A minibinder against an SCP2 sterol-binding domain

A methionine on a target helix sits in the middle of this site, with a phenylalanine beside it. The target is an SCP2 sterol-binding domain-containing protein from Alphaproteobacteria, and the binder is a helical miniprotein of 63 residues.

Target sequence: MPVDQLTDQVRQRVTYAGAFGGRIKLDLNGEGTILLDGASAPPQVSNDDADSDATVKMSMDTLRGLLDGTQDPTLAFMTGKIKVDGSMGYAMKLASLLEE

Starting binder: PSIREQIEALLPVGARLFGDNKKYQKIIRNLAKVDSEAGDDEEILRNVLTLAKATYDEVKASQ

Modelled complex:
């Protein structure tokens, strides 16, 4: 239920985004996975646990804060609330997508 | 060189090369906030360095 709600919000955020040519996986600290597949526009969003160019790990609370604008993604990364495995470029793309 | 020394070498160069780029200035502001609270926490400093390098590369590529 909470993961489904967060997934819908992420999907809304990328509704008008262009393709970015890769896959970004959002790992909610084991509570669920949100995959952004940027092969097409708009990027396709699912809960598939597939291979990705970047895996971005955070708590559901951190993701909620990113989506509602109460958590600065730069500060969250610096303080360890966000962990990145793989491409930092795609991780920064994810942060940009979620800010608006 | 230490992680702090690497950060101190990179940030002034980026500020000089990219002027008042908003993404870069945000890193500087957040570093000041973190630095006053965290001091020499190595994990935080590594995260800062990682982000600074990635942002430097992104801004350079966009110019």
């Amino acid at each position: 239920m909470p993961v489904d709600q967060l997934t819908d919000q992420v999907r809304q955020r990328v509704t008008y985004a262009g393709a970015f040519g890769g896959r970004i996986k959002l790992d909610l600290n084991g509570e669920g996975t949100i995959l952004l597949d940027g092969a097409s526009a708009p990027p396709q969003v699912s809960n598939d646990d597939a291979d990705s160019d970047a895996t971005v790990k955070m708590s559901m609370d951190t993701l909620r804060g990113l989506l509602d604008g109460t958590q600065d993604p730069t500060l969250a990364f610096m303080t360890g609330k966000i962990k990145v495995d793989g491409s930092m470029g795609y991780a920064m793309k994810l942060a940009s997508l979620l800010e608006e | 060189p230490s992680i702090r020394e690497q950060i101190e070498a990179l940030l002034p160069v980026g500020a000089r090369l990219f002027g008042d780029n908003k993404k870069y200035q945000k890193i500087i502001r957040n570093l000041a906030k973190v630095d006053s609270e965290a001091g020499d926490d190595e994990e935080i400093l590594r995260n800062v360095l990682t982000l600074a390098k990635a942002t430097y590369d992104e801004v350079k590529a966009s110019q």

That methionine is Met78, and the binder's second and third helices lie across it. All target residues discussed are numbered 72 or higher; lower numbers belong to the binder. Every structure and change in binding here is computed rather than measured. Each step mutates the parent, meaning the best design so far.

Step 1 makes Val34→Asn in helix 2 and Ile44→Leu in helix 3, and predicted binding is reduced. Val34 rests against target Met78, which Ile44 only grazes. The variant cannot be placed reliably, but a polar amide plausibly suits the methionine less than valine does.

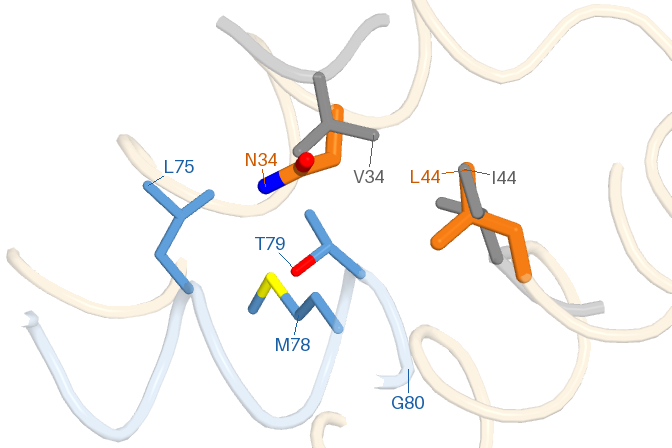
Val34→Asn and Ile44→Leu near target Met78 and Thr79, with old side chains gray, new ones orange and target residues blue. Only one of the repeated predictions is pictured each time, with dashes for its possible hydrogen bonds; the discussion ignores those that don't recur across predictions.

Step 2 combines Asn30→His, Val34→Leu and Asn47→Ile, and is predicted to destabilize the complex severely. All three original residues touch Met78. Asn30 also hydrogen-bonds to target Asp72, and Asn47 to the backbone of Phe77 and Met78. No dependable pose emerges, though an isoleucine side chain could not supply those backbone bonds.

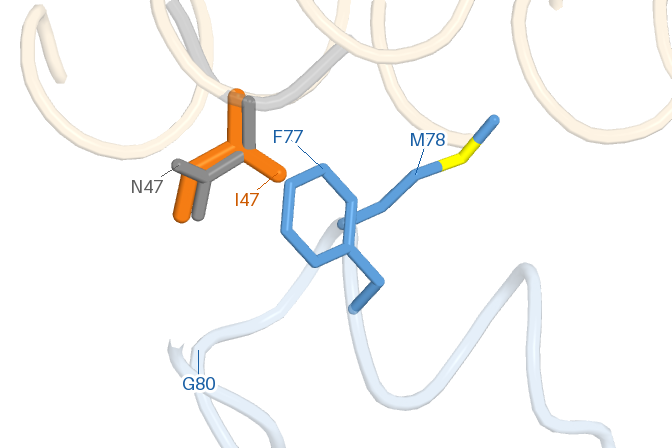
Asn47→Ile, overlaid on the parent's pose, with target Phe77, Met78 and Gly80.

In step 3, Ile27→Val, Lys33→Arg and Ile44→Glu are predicted to be harmful. The shorter Val27 loses a faint contact with target Thr74, Arg33 brushes Leu75, and Glu44 lies against Thr79. A carboxylate beside a hydrophobic patch may be costly, but the effects cannot be separated.

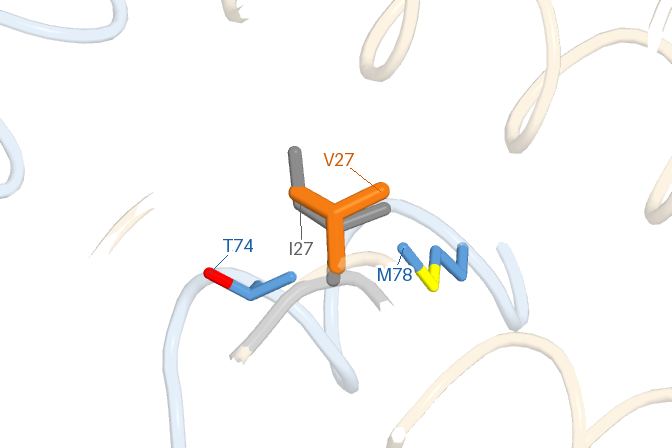
Ile27→Val beside target Thr74 and Met78.

Step 4 puts Leu51→Asn and Ala54→Asn into helix 3, and predicted binding falls sharply. Leu51 lies among target Thr74, Phe77, Met78 and Met92, while Ala54 meets Met88 and Met92. The new pose is uncertain; burying amides on this greasy surface probably strips them of water without offering partners in return.

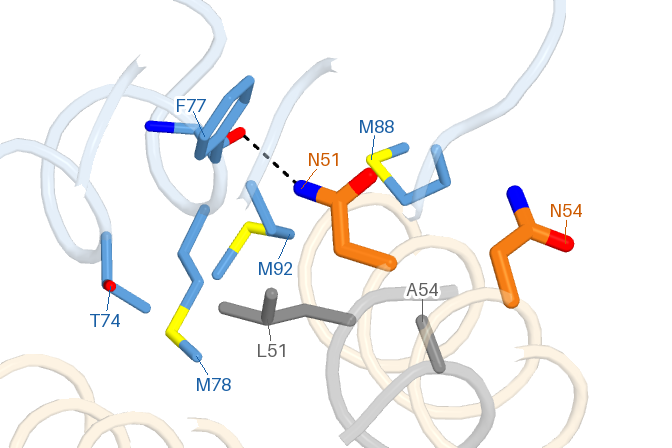
Leu51→Asn and Ala54→Asn facing target Phe77, Met78, Met88 and Met92.

Step 5 puts Leu31→Met and Asp35→Phe into helix 2. Predicted binding is greatly improved, and this becomes the parent. The flexible Met31 settles against Met78, which leucine scarcely reached, while position 35 has no steady target contact before or after. Nearby, Asn30 shifts its packing from Met78 to Leu75, Lys26 loses its salt bridge to Glu99, and Asn47 stops leaning on Phe77. These contacts hardly explain so large a gain, and Phe35 may act through the binder's own fold.

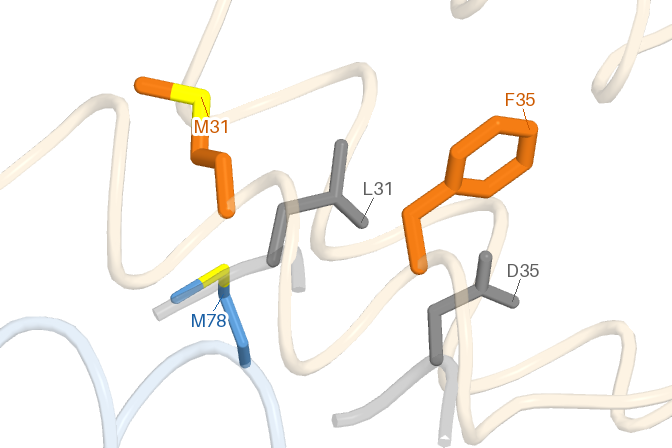
Leu31→Met and Asp35→Phe with target Met78.

Step 6, with Asn30→Met, Thr50→Asp and Glu58→Gln, is predicted to be very harmful. Met30 spreads over target Asp72, Thr74 and Leu75, and Ile27 comes off Thr74. Asp50 keeps Phe77 but gives up Met88, while Gln58 stays on Met92. Likely liabilities are a nonpolar side chain against Asp72 and a negative charge against Phe77.

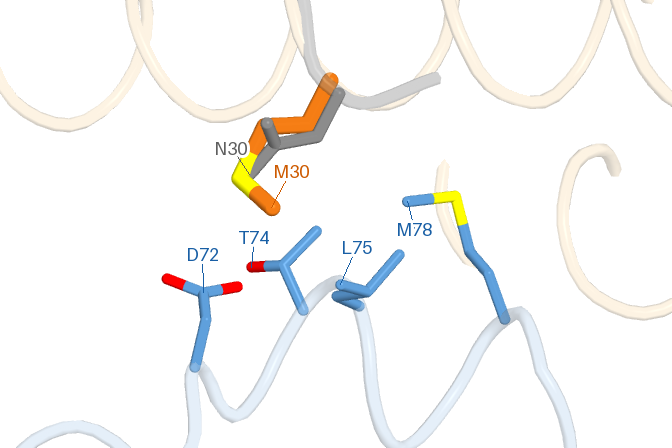
Asn30→Met among target Asp72, Thr74, Leu75 and Met78.

Step 7 pairs the reversion Met31→Leu with Glu58→Asp. Predicted binding is essentially unchanged, and the parent stays. Leucine now contacts Met78 as methionine does, and Asp58 still reaches Met92. This suggests that Phe35 contributes much of the earlier gain, although Asp58 could be masking a loss.

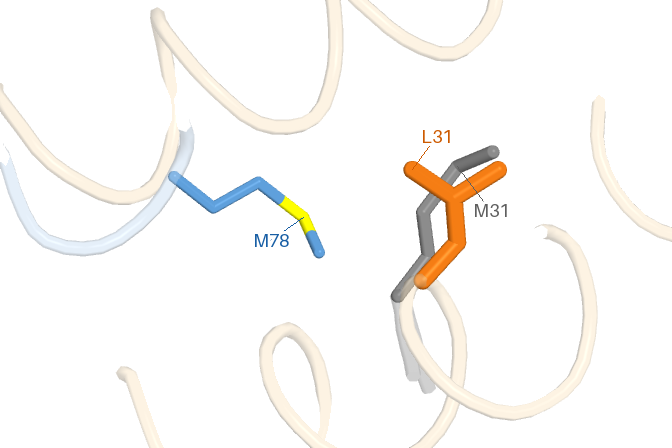
Met31→Leu beside target Met78.

With Met31→Phe and Ile44→Arg in step 8, predicted binding is much reduced. Phe31 still touches Met78 and Arg44 reaches Thr79, but Asn47 loses its hydrogen bond to the Met78 backbone while regaining contact with Phe77. Either larger side chain may nudge the helices out of position.

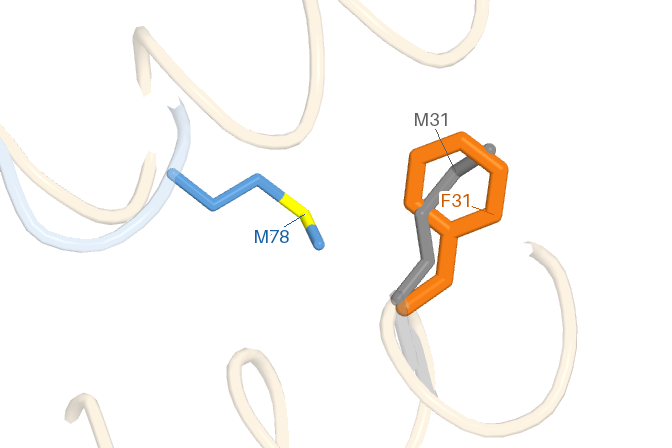
Met31→Phe beside target Met78.

Step 9 brings Met31→Ile, Ile44→Ala and Thr50→Arg, which together are predicted to be harmless but are not carried forward. Ile31 retains the Met78 contact, and Ala44 remains marginal. Arg50 keeps Phe77 and Met88 and adds hydrogen bonds to the backbone of target Val84 and Gly86. Asn47 regains Phe77, but Glu58 leaves Met92, so gains and losses may cancel.

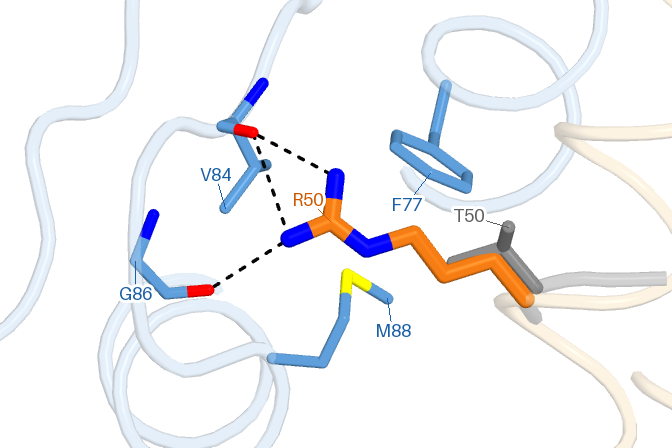
Thr50→Arg with target Phe77, Val84, Gly86 and Met88.

In step 10, Lys26→Glu, Val34→Thr and Asn47→Ser are predicted to destabilize the complex strongly. With no trustworthy pose, only the old contacts offer clues. Glu26 would repel Asp72, the lysine's salt-bridge partner, threonine brings a hydroxyl to Met78, and serine may be too short to reach the target backbone.

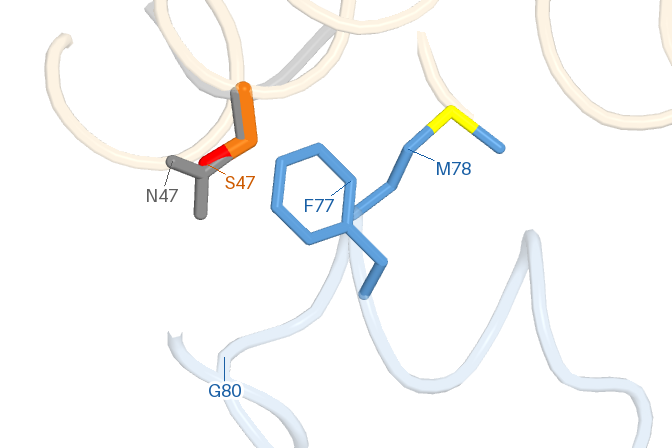
Asn47→Ser near target Phe77, Met78 and Gly80.

In step 11, Phe18→Ala, Ile28→Leu and Glu58→Asp are predicted to be helpful, and the variant becomes the parent. Position 18 in helix 1 and position 28 in helix 2 make no steady target contact in either form, and Asp58 rests on Met92 as glutamate did. The contacts do not explain the gain; since Asp58 also appears in the neutral step 7, altered packing within the binder is a reasonable guess.

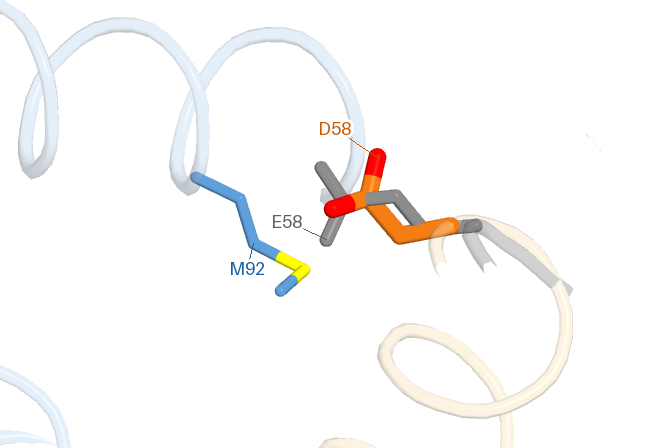
Glu58→Asp beside target Met92.

Step 12 introduces Val34→Tyr, Ile44→Lys and Asn47→Ser, and predicted binding drops steeply. All three positions border Met78, and the variant finds no convincing placement. Tyrosine may crowd the space valine fills, while serine again puts the backbone hydrogen bond at risk.

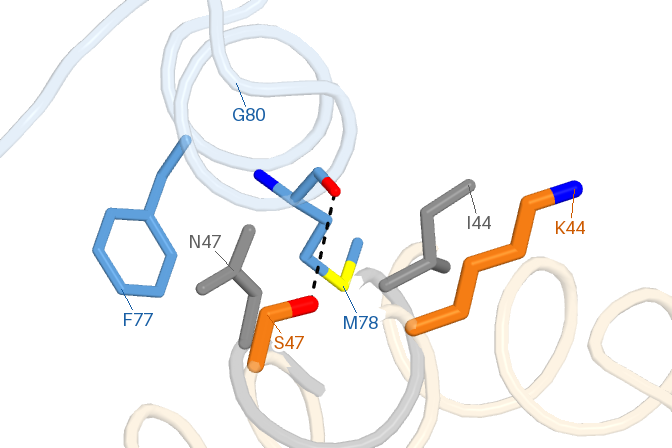
Asn47→Ser and Ile44→Lys near target Phe77, Met78 and Gly80.

Val34→Leu, Asn47→Thr and Leu51→Ile make up step 13, which is predicted to be highly damaging. In the parent these residues enclose Met78, with Leu51 also touching Thr74 and Phe77; the new contacts are unresolved. Each mutation roughly preserves polarity but changes length or branching, which suggests that shape matters here too.

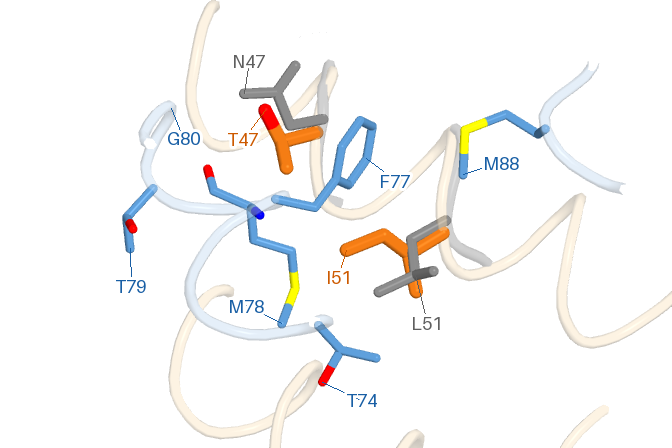
Leu51→Ile and Asn47→Thr, overlaid on the parent's pose, with target Thr74, Phe77, Met78 and Met88.

Step 14 makes Lys23→Thr and Asp58→Trp, and predicted binding is greatly reduced. Thr23 loses a glancing contact with target Ser96, and Trp58 sits on Met92 just as aspartate does. The large ring finds no new partner, but these small contact changes leave the size of the loss unexplained.

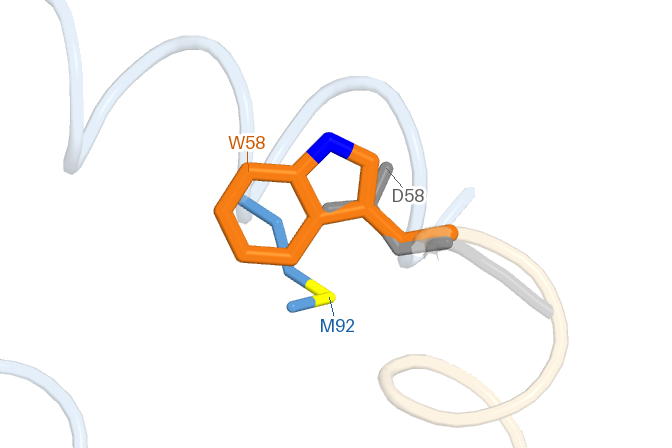
Asp58→Trp beside target Met92.

Step 15 combines Asn30→His, Glu43→Leu and Asn47→Tyr, and is predicted to destabilize the complex badly. The parent's Asn30 hydrogen-bonds to Asp72 and Thr74, Glu43 pairs with Lys83, and Asn47 holds the Met78 backbone. The variant's pose is unreliable, but leucine cannot form a salt bridge, and the rings probably fit poorly where compact amides sat.

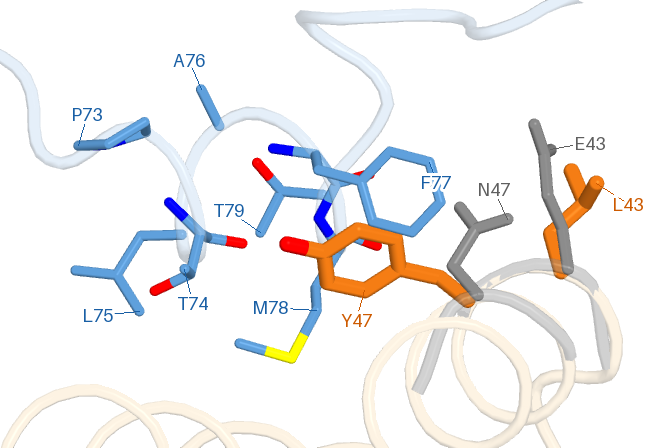
Asn47→Tyr and Glu43→Leu, overlaid on the parent's pose, along target Pro73 to Thr79.

After Asn30→Lys and Thr55→Tyr in step 16, predicted binding is far weaker. Lys30 trades asparagine's hydrogen bonds for a salt bridge to Asp72, but Lys26 loses its own, and both Ile27 and Leu51 come off Thr74. Position 55 only skims Met92 either way. The new lysine seems to displace an existing interaction and loosen the packing nearby.

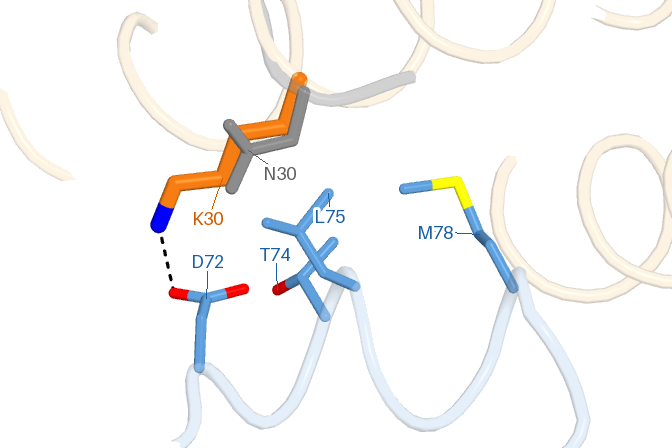
Asn30→Lys among target Asp72, Thr74, Leu75 and Met78.

Step 17, with Met31→Glu and Val48→Tyr, is predicted to be very harmful. Both original side chains press against Met78, and the variant cannot be positioned with confidence. A buried charge, an oversized ring, or both could spoil that hydrophobic enclosure.

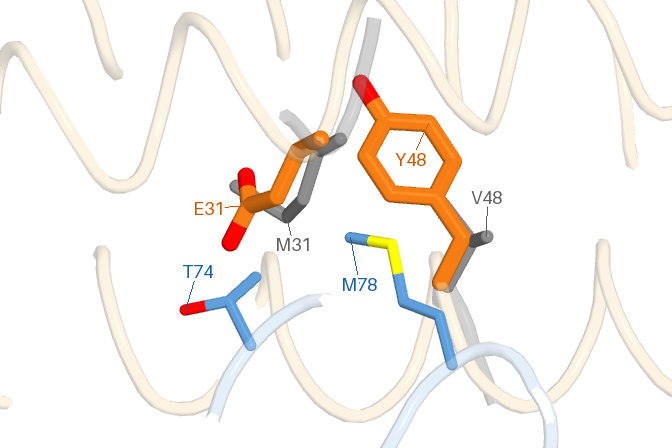
Met31→Glu and Val48→Tyr with target Thr74 and Met78.

The best design overall comes from step 11 and carries Phe18→Ala, Ile28→Leu, Leu31→Met, Asp35→Phe and Glu58→Asp. Its predicted binding is greatly improved over the start, and its interface is modelled with confidence.

Final binder: PSIREQIEALLPVGARLAGDNKKYQKILRNMAKVFSEAGDDEEILRNVLTLAKATYDDVKASQ

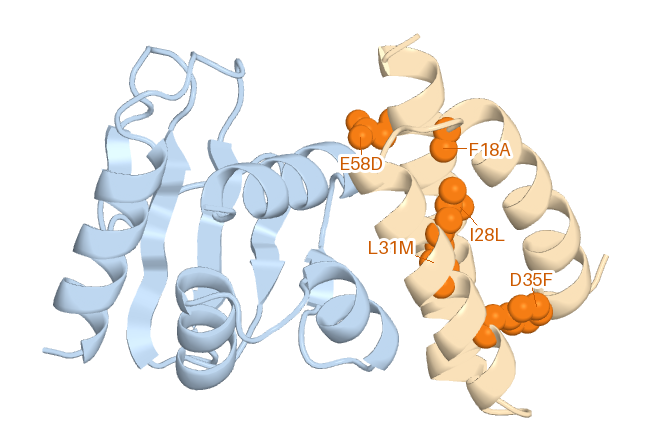
The final complex, with the target pale blue, the binder pale orange and side chains that differ from the start as orange spheres.

The predictions favor a binder that surrounds target Met78 with medium-sized nonpolar side chains: Val34, Val48, Leu51, and methionine, leucine or isoleucine at 31. Ile27 covers Thr74, while Thr50, a small Ala54 and Asp58 extend the interface over Phe77, Met88 and Met92; arginine appears acceptable at 50. Around this patch they favor Asn47 bonding to the Met78 backbone, Asn30 bonding to Asp72 and Thr74, and salt bridges from Lys26 to Asp72 and from Glu43 to Lys83. Ala18, Leu28 and Phe35 accompany the predicted gains without steady target contact, so positions outside the interface also deserve attention.

Because the mutations come in groups, blame on any single one is an inference. Still, the predictions argue against replacing either asparagine, reversing the charge at 26, making 51 and 54 polar, or putting polar groups or aromatic rings into the nonpolar enclosure around Met78.